# Fitting a nanobody to an acidic face of glutaredoxin

How does a binder grip a surface where charged and oily side chains lie side by side? This site on a bacterial glutaredoxin mixes glutamates and a few lysines with methionine, leucine and isoleucine. Charged groups need partners or water, while hydrocarbon favors close cover, and a nanobody has to accommodate both.

The target sequence: MNDELKTKLDSLISQSQVMLFIKGTPEMPQCGFSARAMEMLIDAGIYFESFDILSDEDVRQGLKEYKSWPTYPQLYVKGELMGGVDIMQEMLEEGEFDELKEKLS

The starting nanobody: QVQLVETGGGLVQPGGSLRLSCTASGFTFSSYPVTWYRQAPGKQRELVAVIRRKSGKTNYTDSVRGRFTISRDNTKNMVYLQMNSLKPEDTAVYYCNVIANDSWGQGTQVTVSS

The two are predicted to dock like this:
């Protein structure tokens, strides 16, 4: 992975305190897992930004390798990977998004 | 911000075992989901395992599934990572943290070599 791509990935990961890498956009999700991930954040009232990994194949493949996580969606909080849709579903069930919202305010 | 303390690392042979411990100052630690991460030299910090705060449900990265077990003892305000069948590729500094916490502990070094 070249240094230009590493720099871009770091910038995207840190673009927002809560950053979601998904297939599609919040307005037009392209995958049920991606739709579910963004719905959980919206319903929790958590501000997030997103990147459509279908829009950039270098980002799509590079981020899997860079963070050793092979699937999408990917949720990042303050630059750290939290996991994908299965972990997010568990976070919702545990009330952890409410706690996250409080920590970010 | 929560301050984390990691202990239990060391030098072991391939196939060996270690148990890492994680605690936080202030003793509110048991109210948080806890994630173990690791960082090998020259590599990015990667997620290893997570345990939920209420249910105790766990998730693992594929490379450690079946070999590592994260667990929690709320009465001691402790989280553990039991690492079995260790491989040289598990060599890293291991950290624990909670969601949205900017303060990292010093970590604990695990070295797997013959």
């Amino acid at each position: 992975m070249n240094d230009e791509l590493k720099t871009k990935l770091d910038s995207l990961i840190s673009q927002s305190q809560v950053m979601l890498f998904i297939k599609g956009t919040p307005e037009m999700p392209q995958c049920g897992f991606s739709a579910r991930a963004m719905e959980m954040l919206i319903d929790a009232g958590i501000y997030f930004e997103s990147f459509d990994i279908l829009s950039d194949e270098d980002v799509r493949q590079g981020l899997k390798e860079y963070k050793s996580w092979p699937t999408y969606p990917q949720l990042y909080v303050k630059g750290e990977l939290m996991g994908g849709v299965d972990i997010m579903q568990e976070m919702l069930e545990e009330g952890e998004f409410d706690e996250l919202k409080e920590k970010l305010s | 911000q929560v301050q984390l303390v990691e202990t239990g690392g060391g030098l072991v042979q391939p196939g060996g075992s270690l148990r890492l411990s994680c605690t936080a100052s202030g003793f509110t630690f048991s109210s948080y989901p806890v994630t173990w991460y690791r960082q090998a030299p020259g590599k990015q910090r990667e997620l290893v395992a997570v345990i939920r705060r209420k249910s105790g449900k766990t998730n693992y990265t594929d490379s450690v599934r079946g070999r590592f077990t994260i667990s929690r003892d709320n009465t001691k305000n402790m989280v553990y990572l039991q690492m079995n069948s260790l491989k040289p590729e598990d060599t890293a500094v291991y950290y624990c943290n909670v969601i949205a916490n900017d303060s990292w502990g010093q970590g604990t070094q695990v070295t797997v070599s013959s």

Residues are numbered sequentially along each chain, not by an antibody scheme. All structures here are predictions, and every effect on binding is computed from them rather than measured. Each round makes replacements in the incumbent, the best design so far.

## The CDR loops and the helical face

What does Pro33Gly + Arg53Ser do? The binder's Pro33, in CDR1, rests on target Glu96, while its Arg53, in CDR2, forms a salt bridge with Glu99 and a hydrogen bond to the Glu94 backbone. The modelled interaction gets much stronger, and this design becomes the incumbent. Gly33 only grazes Glu96, Ser53 bonds to Glu94 through its own backbone, and framework Leu47 gains target Trp69 and Leu81. Smaller side chains may let the nanobody settle closer, though neither replacement can be credited alone.

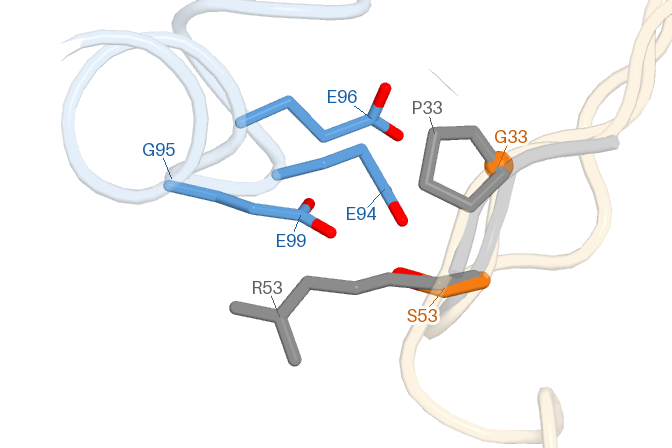
Pro33Gly + Arg53Ser beside target Glu94, Glu96 and Glu99, with old side chains gray, new ones orange and target residues blue. In every panel, a dashed line is a polar contact in that particular model; the text goes by what most predictions agree on, which may be fewer bonds.

How about Val50Leu + Ser55His in CDR2, where the valine touches target Ile87 and the serine hydrogen-bonds to Glu94? The pair is expected to reduce affinity. Both contacts persist, and histidine adds packing on Glu94, but the binder's Ser53 and Lys54 lose hydrogen bonds to that glutamate. The extra bulk perhaps shifts the loop.

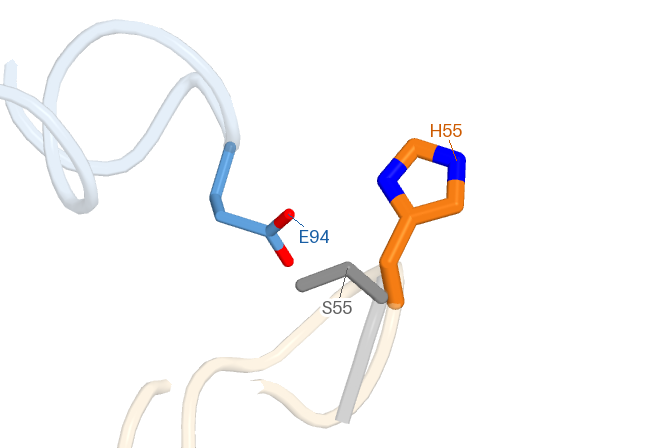
Ser55His beside target Glu94.

What happens with Ile99Arg in CDR3? The isoleucine lies against target Met82 and Leu100, and its backbone bonds to Lys103. By the model, the variant is far less likely to bind. No reliable complex emerges, probably because a long, charged side chain suits this oily patch poorly.

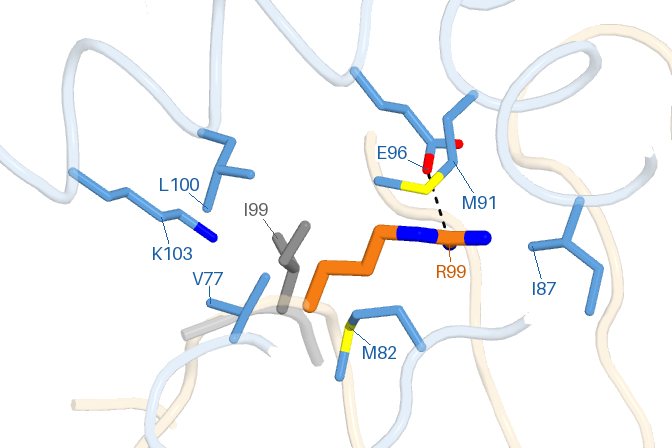
Ile99Arg among target Met82, Leu100 and Lys103.

And Tyr32His + Gly33Thr in CDR1? The tyrosine only brushes target Glu99 and Lys103, and the glycine Glu96. Predicted affinity falls sharply. His32 bonds to Glu99 and Thr33 to Glu96, yet the binder's Ile99 leaves Met82 and its Tyr37 loses a bond to the Leu81 backbone. The local gains seem to come at the expense of the wider fit.

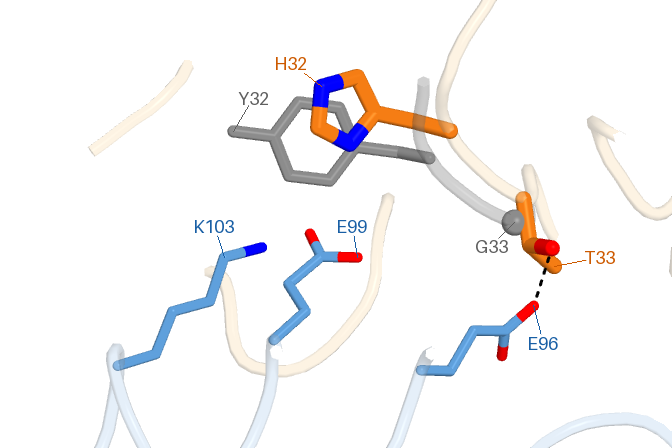
Tyr32His + Gly33Thr near target Glu96, Glu99 and Lys103.

Where does Ala100Leu + Asp102Pro take CDR3? The alanine touches target Lys78 and Lys103, with a backbone bond to Lys78, and the aspartate makes a salt bridge to that same lysine. The modelled interaction weakens. The new leucine reaches target Val77, Leu100 and Leu104, but the proline finds no lasting partner and both polar links to Lys78 disappear. Added packing apparently fails to compensate.

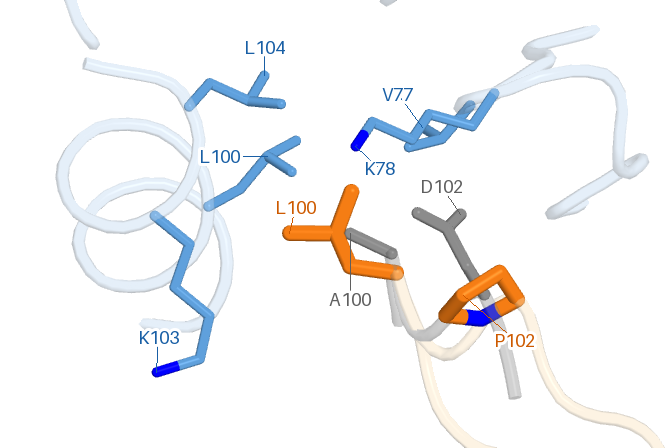
Ala100Leu + Asp102Pro near target Val77, Lys78, Lys103 and Leu104.

## Around target Ile87 and Met82

What follows from Asn59Arg + Ile99Gly? In CDR2, Asn59 touches target Ile87 and bonds to Glu90, while the binder's Ile99 covers Met82 and Leu100. A large loss of affinity is expected. Arginine forms salt bridges with Asp86 and Glu90, but glycine scarcely reaches Met82. The uncovered patch is the likelier cause, although the pairing leaves arginine's own effect unknown.

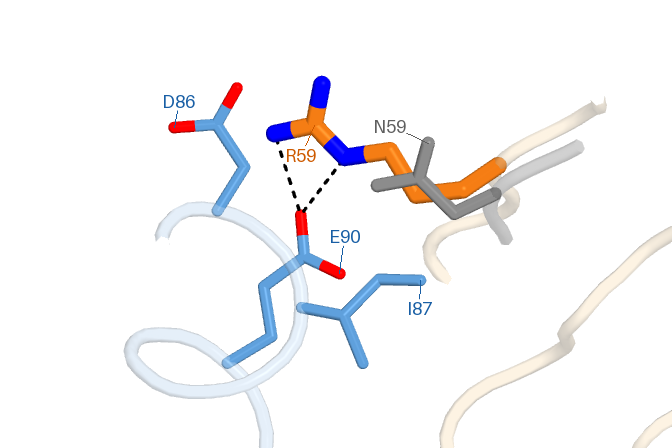
Asn59Arg beside target Asp86, Ile87 and Glu90.

How do the aromatic rings of Asn59Phe + Ala100Trp fare, replacing the asparagine at target Ile87 and Glu90 and the alanine at Lys78 and Lys103? The model makes this design less likely to bind. Phenylalanine lies across Asp86, Ile87 and Glu90 without a hydrogen bond, and tryptophan retains only Lys103. Either lost polar link could be responsible.

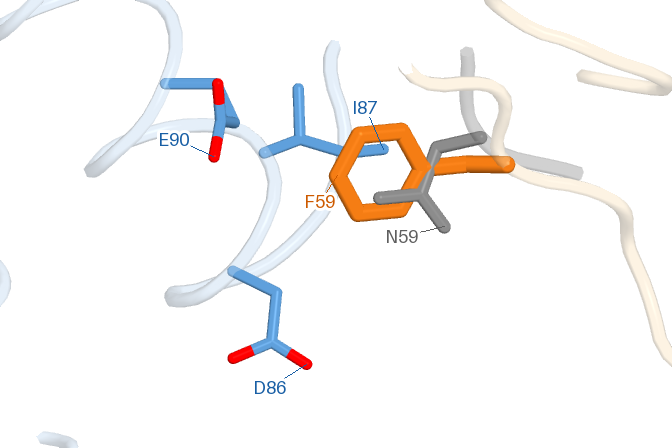
Asn59Phe beside target Asp86, Ile87 and Glu90.

What of Ile99Gln, which puts a neutral amide where isoleucine meets target Met82 and Leu100? The modelled interaction becomes much weaker. Glutamine keeps Leu100 and bonds to the Glu96 backbone, but gives up Met82. Removing the charge is evidently not enough, which suggests that this position needs hydrocarbon.

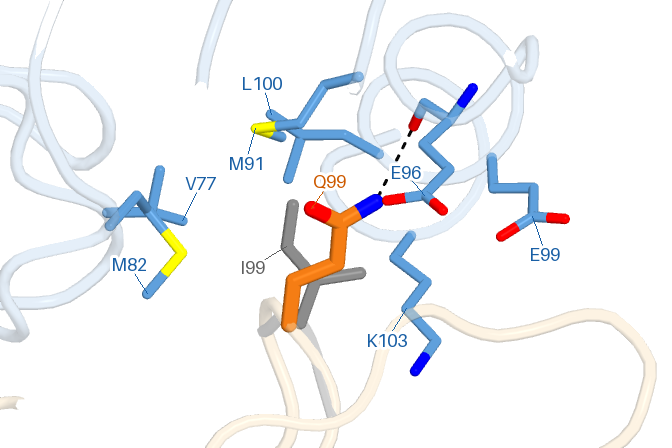
Ile99Gln among target Met82, Glu96, Leu100 and Lys103.

What does Asn59Lys make of the asparagine's place against target Ile87 and Glu90? It is expected to enhance affinity, and it joins the incumbent. Lysine packs along Asp86, Ile87 and Glu90 and forms a salt bridge with Glu90, while the binder's Ser53 gains bonds to Glu96. A hydrocarbon stem with a positive tip plausibly serves both the isoleucine and the acids.

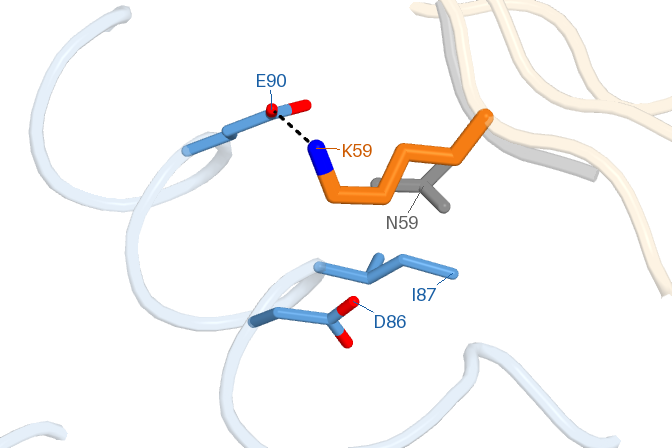
Asn59Lys beside target Asp86, Ile87 and Glu90.

## Along the glutamates

What comes of Gly33Leu, at a position that only skims target Glu96? Binding becomes far less likely in the model, which cannot place the nanobody with confidence. The glycine's light contact may reflect a tight approach with no room for leucine.

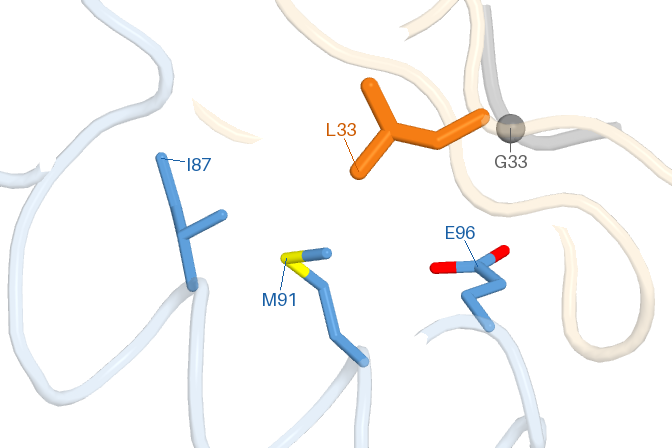
Gly33Leu near target Ile87, Met91 and Glu96.

How does Ser55Arg compare with a serine that holds target Glu94 through both side chain and backbone? Affinity is expected to drop. Arginine makes a salt bridge with Glu94, but the binder's Lys59 loses its bridge to Glu90 and its Ile99 loses the bond to Lys103. As with histidine, a larger residue here may disturb the fit elsewhere.

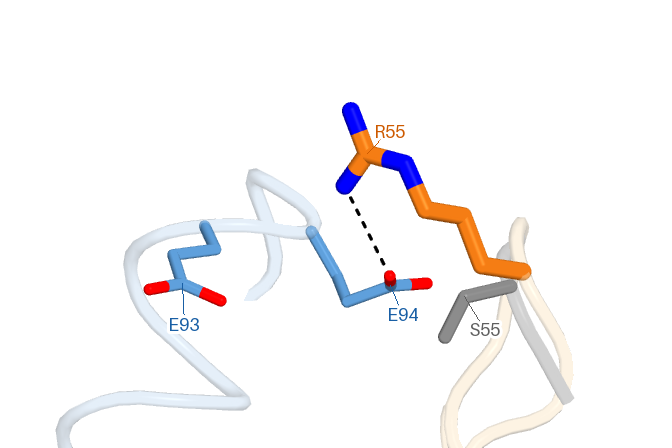
Ser55Arg beside target Glu93 and Glu94.

What about Ser31Arg + Lys59Tyr? The CDR1 serine hardly meets target Glu99, whereas the lysine lies along Asp86 and Ile87 and pairs with Glu90. The result is a weaker modelled interaction. Arg31 forms a salt bridge with Glu99, and tyrosine bonds to the Asp86 backbone but abandons Glu90. The binder's Arg52 also loses packing on Glu94 and Glu96. Salt bridges, it seems, are not interchangeable.

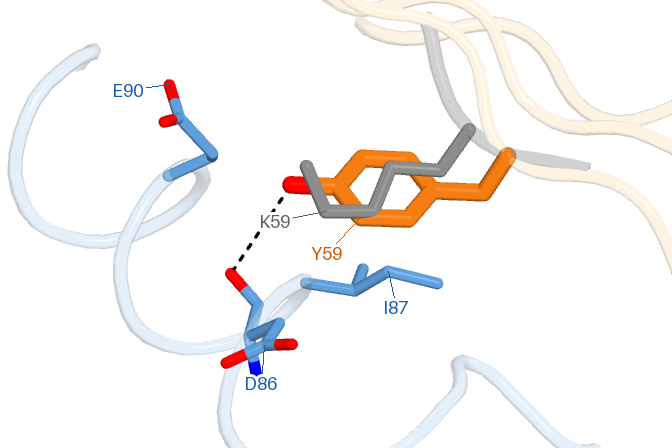
Lys59Tyr beside target Asp86, Ile87 and Glu90.

## CDR3 and its neighboring loops

What does Ile99Pro do where isoleucine now touches target Val77, Met82 and Leu100 and bonds through its backbone to Lys103? It is expected to reduce affinity greatly. Proline keeps only Met82. Though nonpolar, its ring is short and constrains the backbone, so reach and shape probably matter along with oiliness.

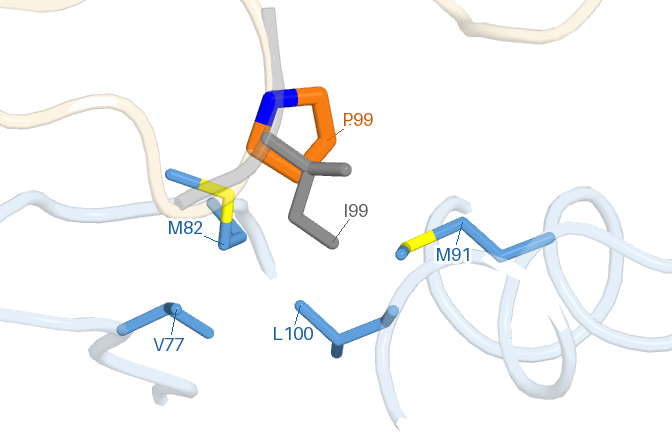
Ile99Pro among target Val77, Met82, Met91 and Leu100.

How does Tyr32Ser + Asp102Thr turn out, given that the tyrosine leans on target Lys103 and the aspartate pairs with Lys78? The modelled interaction gets stronger, and both replacements pass into the incumbent. Ser32 bonds to Glu99, Thr102 packs on Lys78, and the binder's Gly33 gains a backbone bond to Glu96. Its Ile99 trades Met82 for Glu96. CDR1 may now sit more snugly, and shedding a negative charge could help on an acidic target, but the two effects cannot be separated.

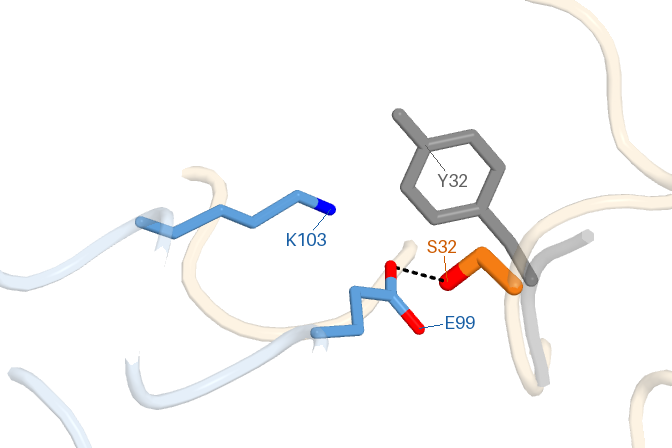
Tyr32Ser near target Glu99 and Lys103.

What difference does a hydroxyl make in Ala100Ser? The alanine nestles against target Lys78 and Lys103, with its backbone bonded to Lys78. Predicted affinity drops steeply. Serine touches both lysines and bonds to Lys78 through its side chain, while the binder's Ser32 and Ser53 lose bonds to Glu99 and Glu96. These changes do not readily explain so large an effect.

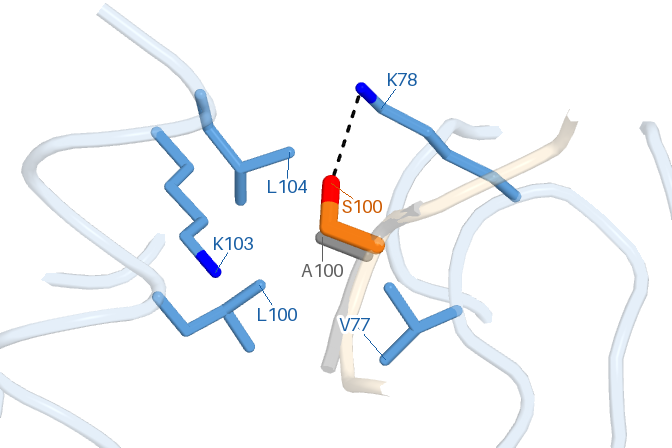
Ala100Ser near target Val77, Lys78 and Lys103.

What happens when Gly33Lys sets a positive charge where the glycine backbone bonds to target Glu96? By the model, binding is much less likely. No dependable arrangement is found despite the complementary charge. Together with proline, threonine and leucine, this points to a lack of space.

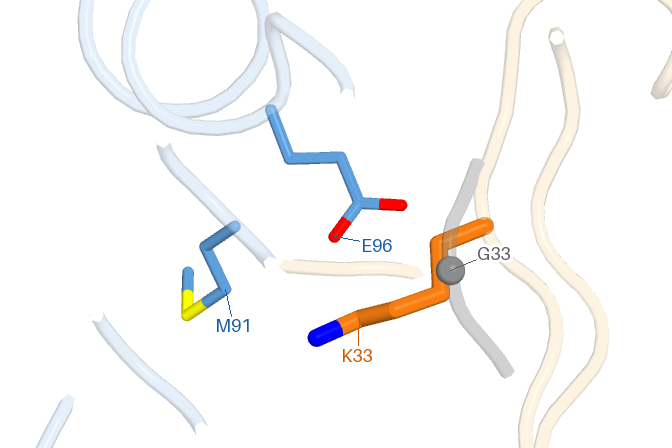
Gly33Lys near target Met91 and Glu96.

And Arg52Gly + Lys54Phe in CDR2? The arginine lies across target Glu90, Glu94 and Glu96, pairing with Glu96, and the lysine packs on Glu94 and bonds to it through the backbone. A severe loss of affinity is expected. The complex has no well-defined geometry, plausibly because two positive charges vanish from beside the glutamates, though their shares are unknown.

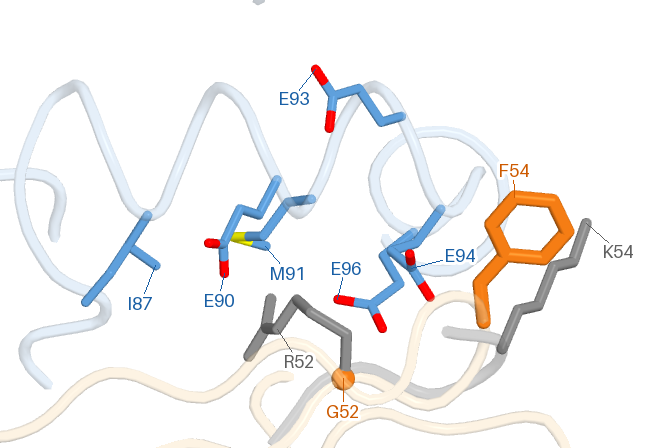
Arg52Gly + Lys54Phe laid onto the earlier design's pose, near target Glu90, Glu94 and Glu96.

## What this surface asks of a binder

The best design carries Tyr32Ser + Pro33Gly + Arg53Ser + Asn59Lys + Asp102Thr. Its interface is confidently predicted, and it is expected to bind much more strongly than the start.

Its sequence: QVQLVETGGGLVQPGGSLRLSCTASGFTFSSSGVTWYRQAPGKQRELVAVIRSKSGKTKYTDSVRGRFTISRDNTKNMVYLQMNSLKPEDTAVYYCNVIANTSWGQGTQVTVSS

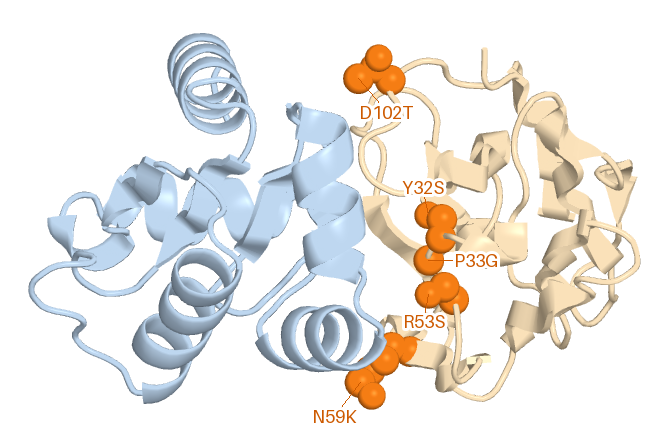
The final complex, with the target pale blue, the binder pale orange and side chains that differ from the start as orange spheres.

The predictions favor a CDR2 that meets the target's Glu90, Glu93, Glu94 and Glu96 with positive side chains at 52, 54, 57 and 59 and small hydrogen-bonding serines at 53 and 55. In CDR1 they favor glycine at 33, close against Glu96, beside a small polar residue at 32. In CDR3 they favor isoleucine at 99 against target Leu100, alanine at 100 between Lys78 and Lys103, and tolerate neutral threonine at 102. The framework, never varied, completes the interface, with Tyr37, Arg45 and Trp104 on target Glu80 and Leu47 on Trp69, Leu81 and Met82.

The models discourage side chains at binder position 33, bulk at 55, polar or shortened residues at 99, departures from alanine at 100, and removing the charges at 52 and 54 together. On this target, they favor a new hydrogen bond or salt bridge only when the surrounding fit largely survives.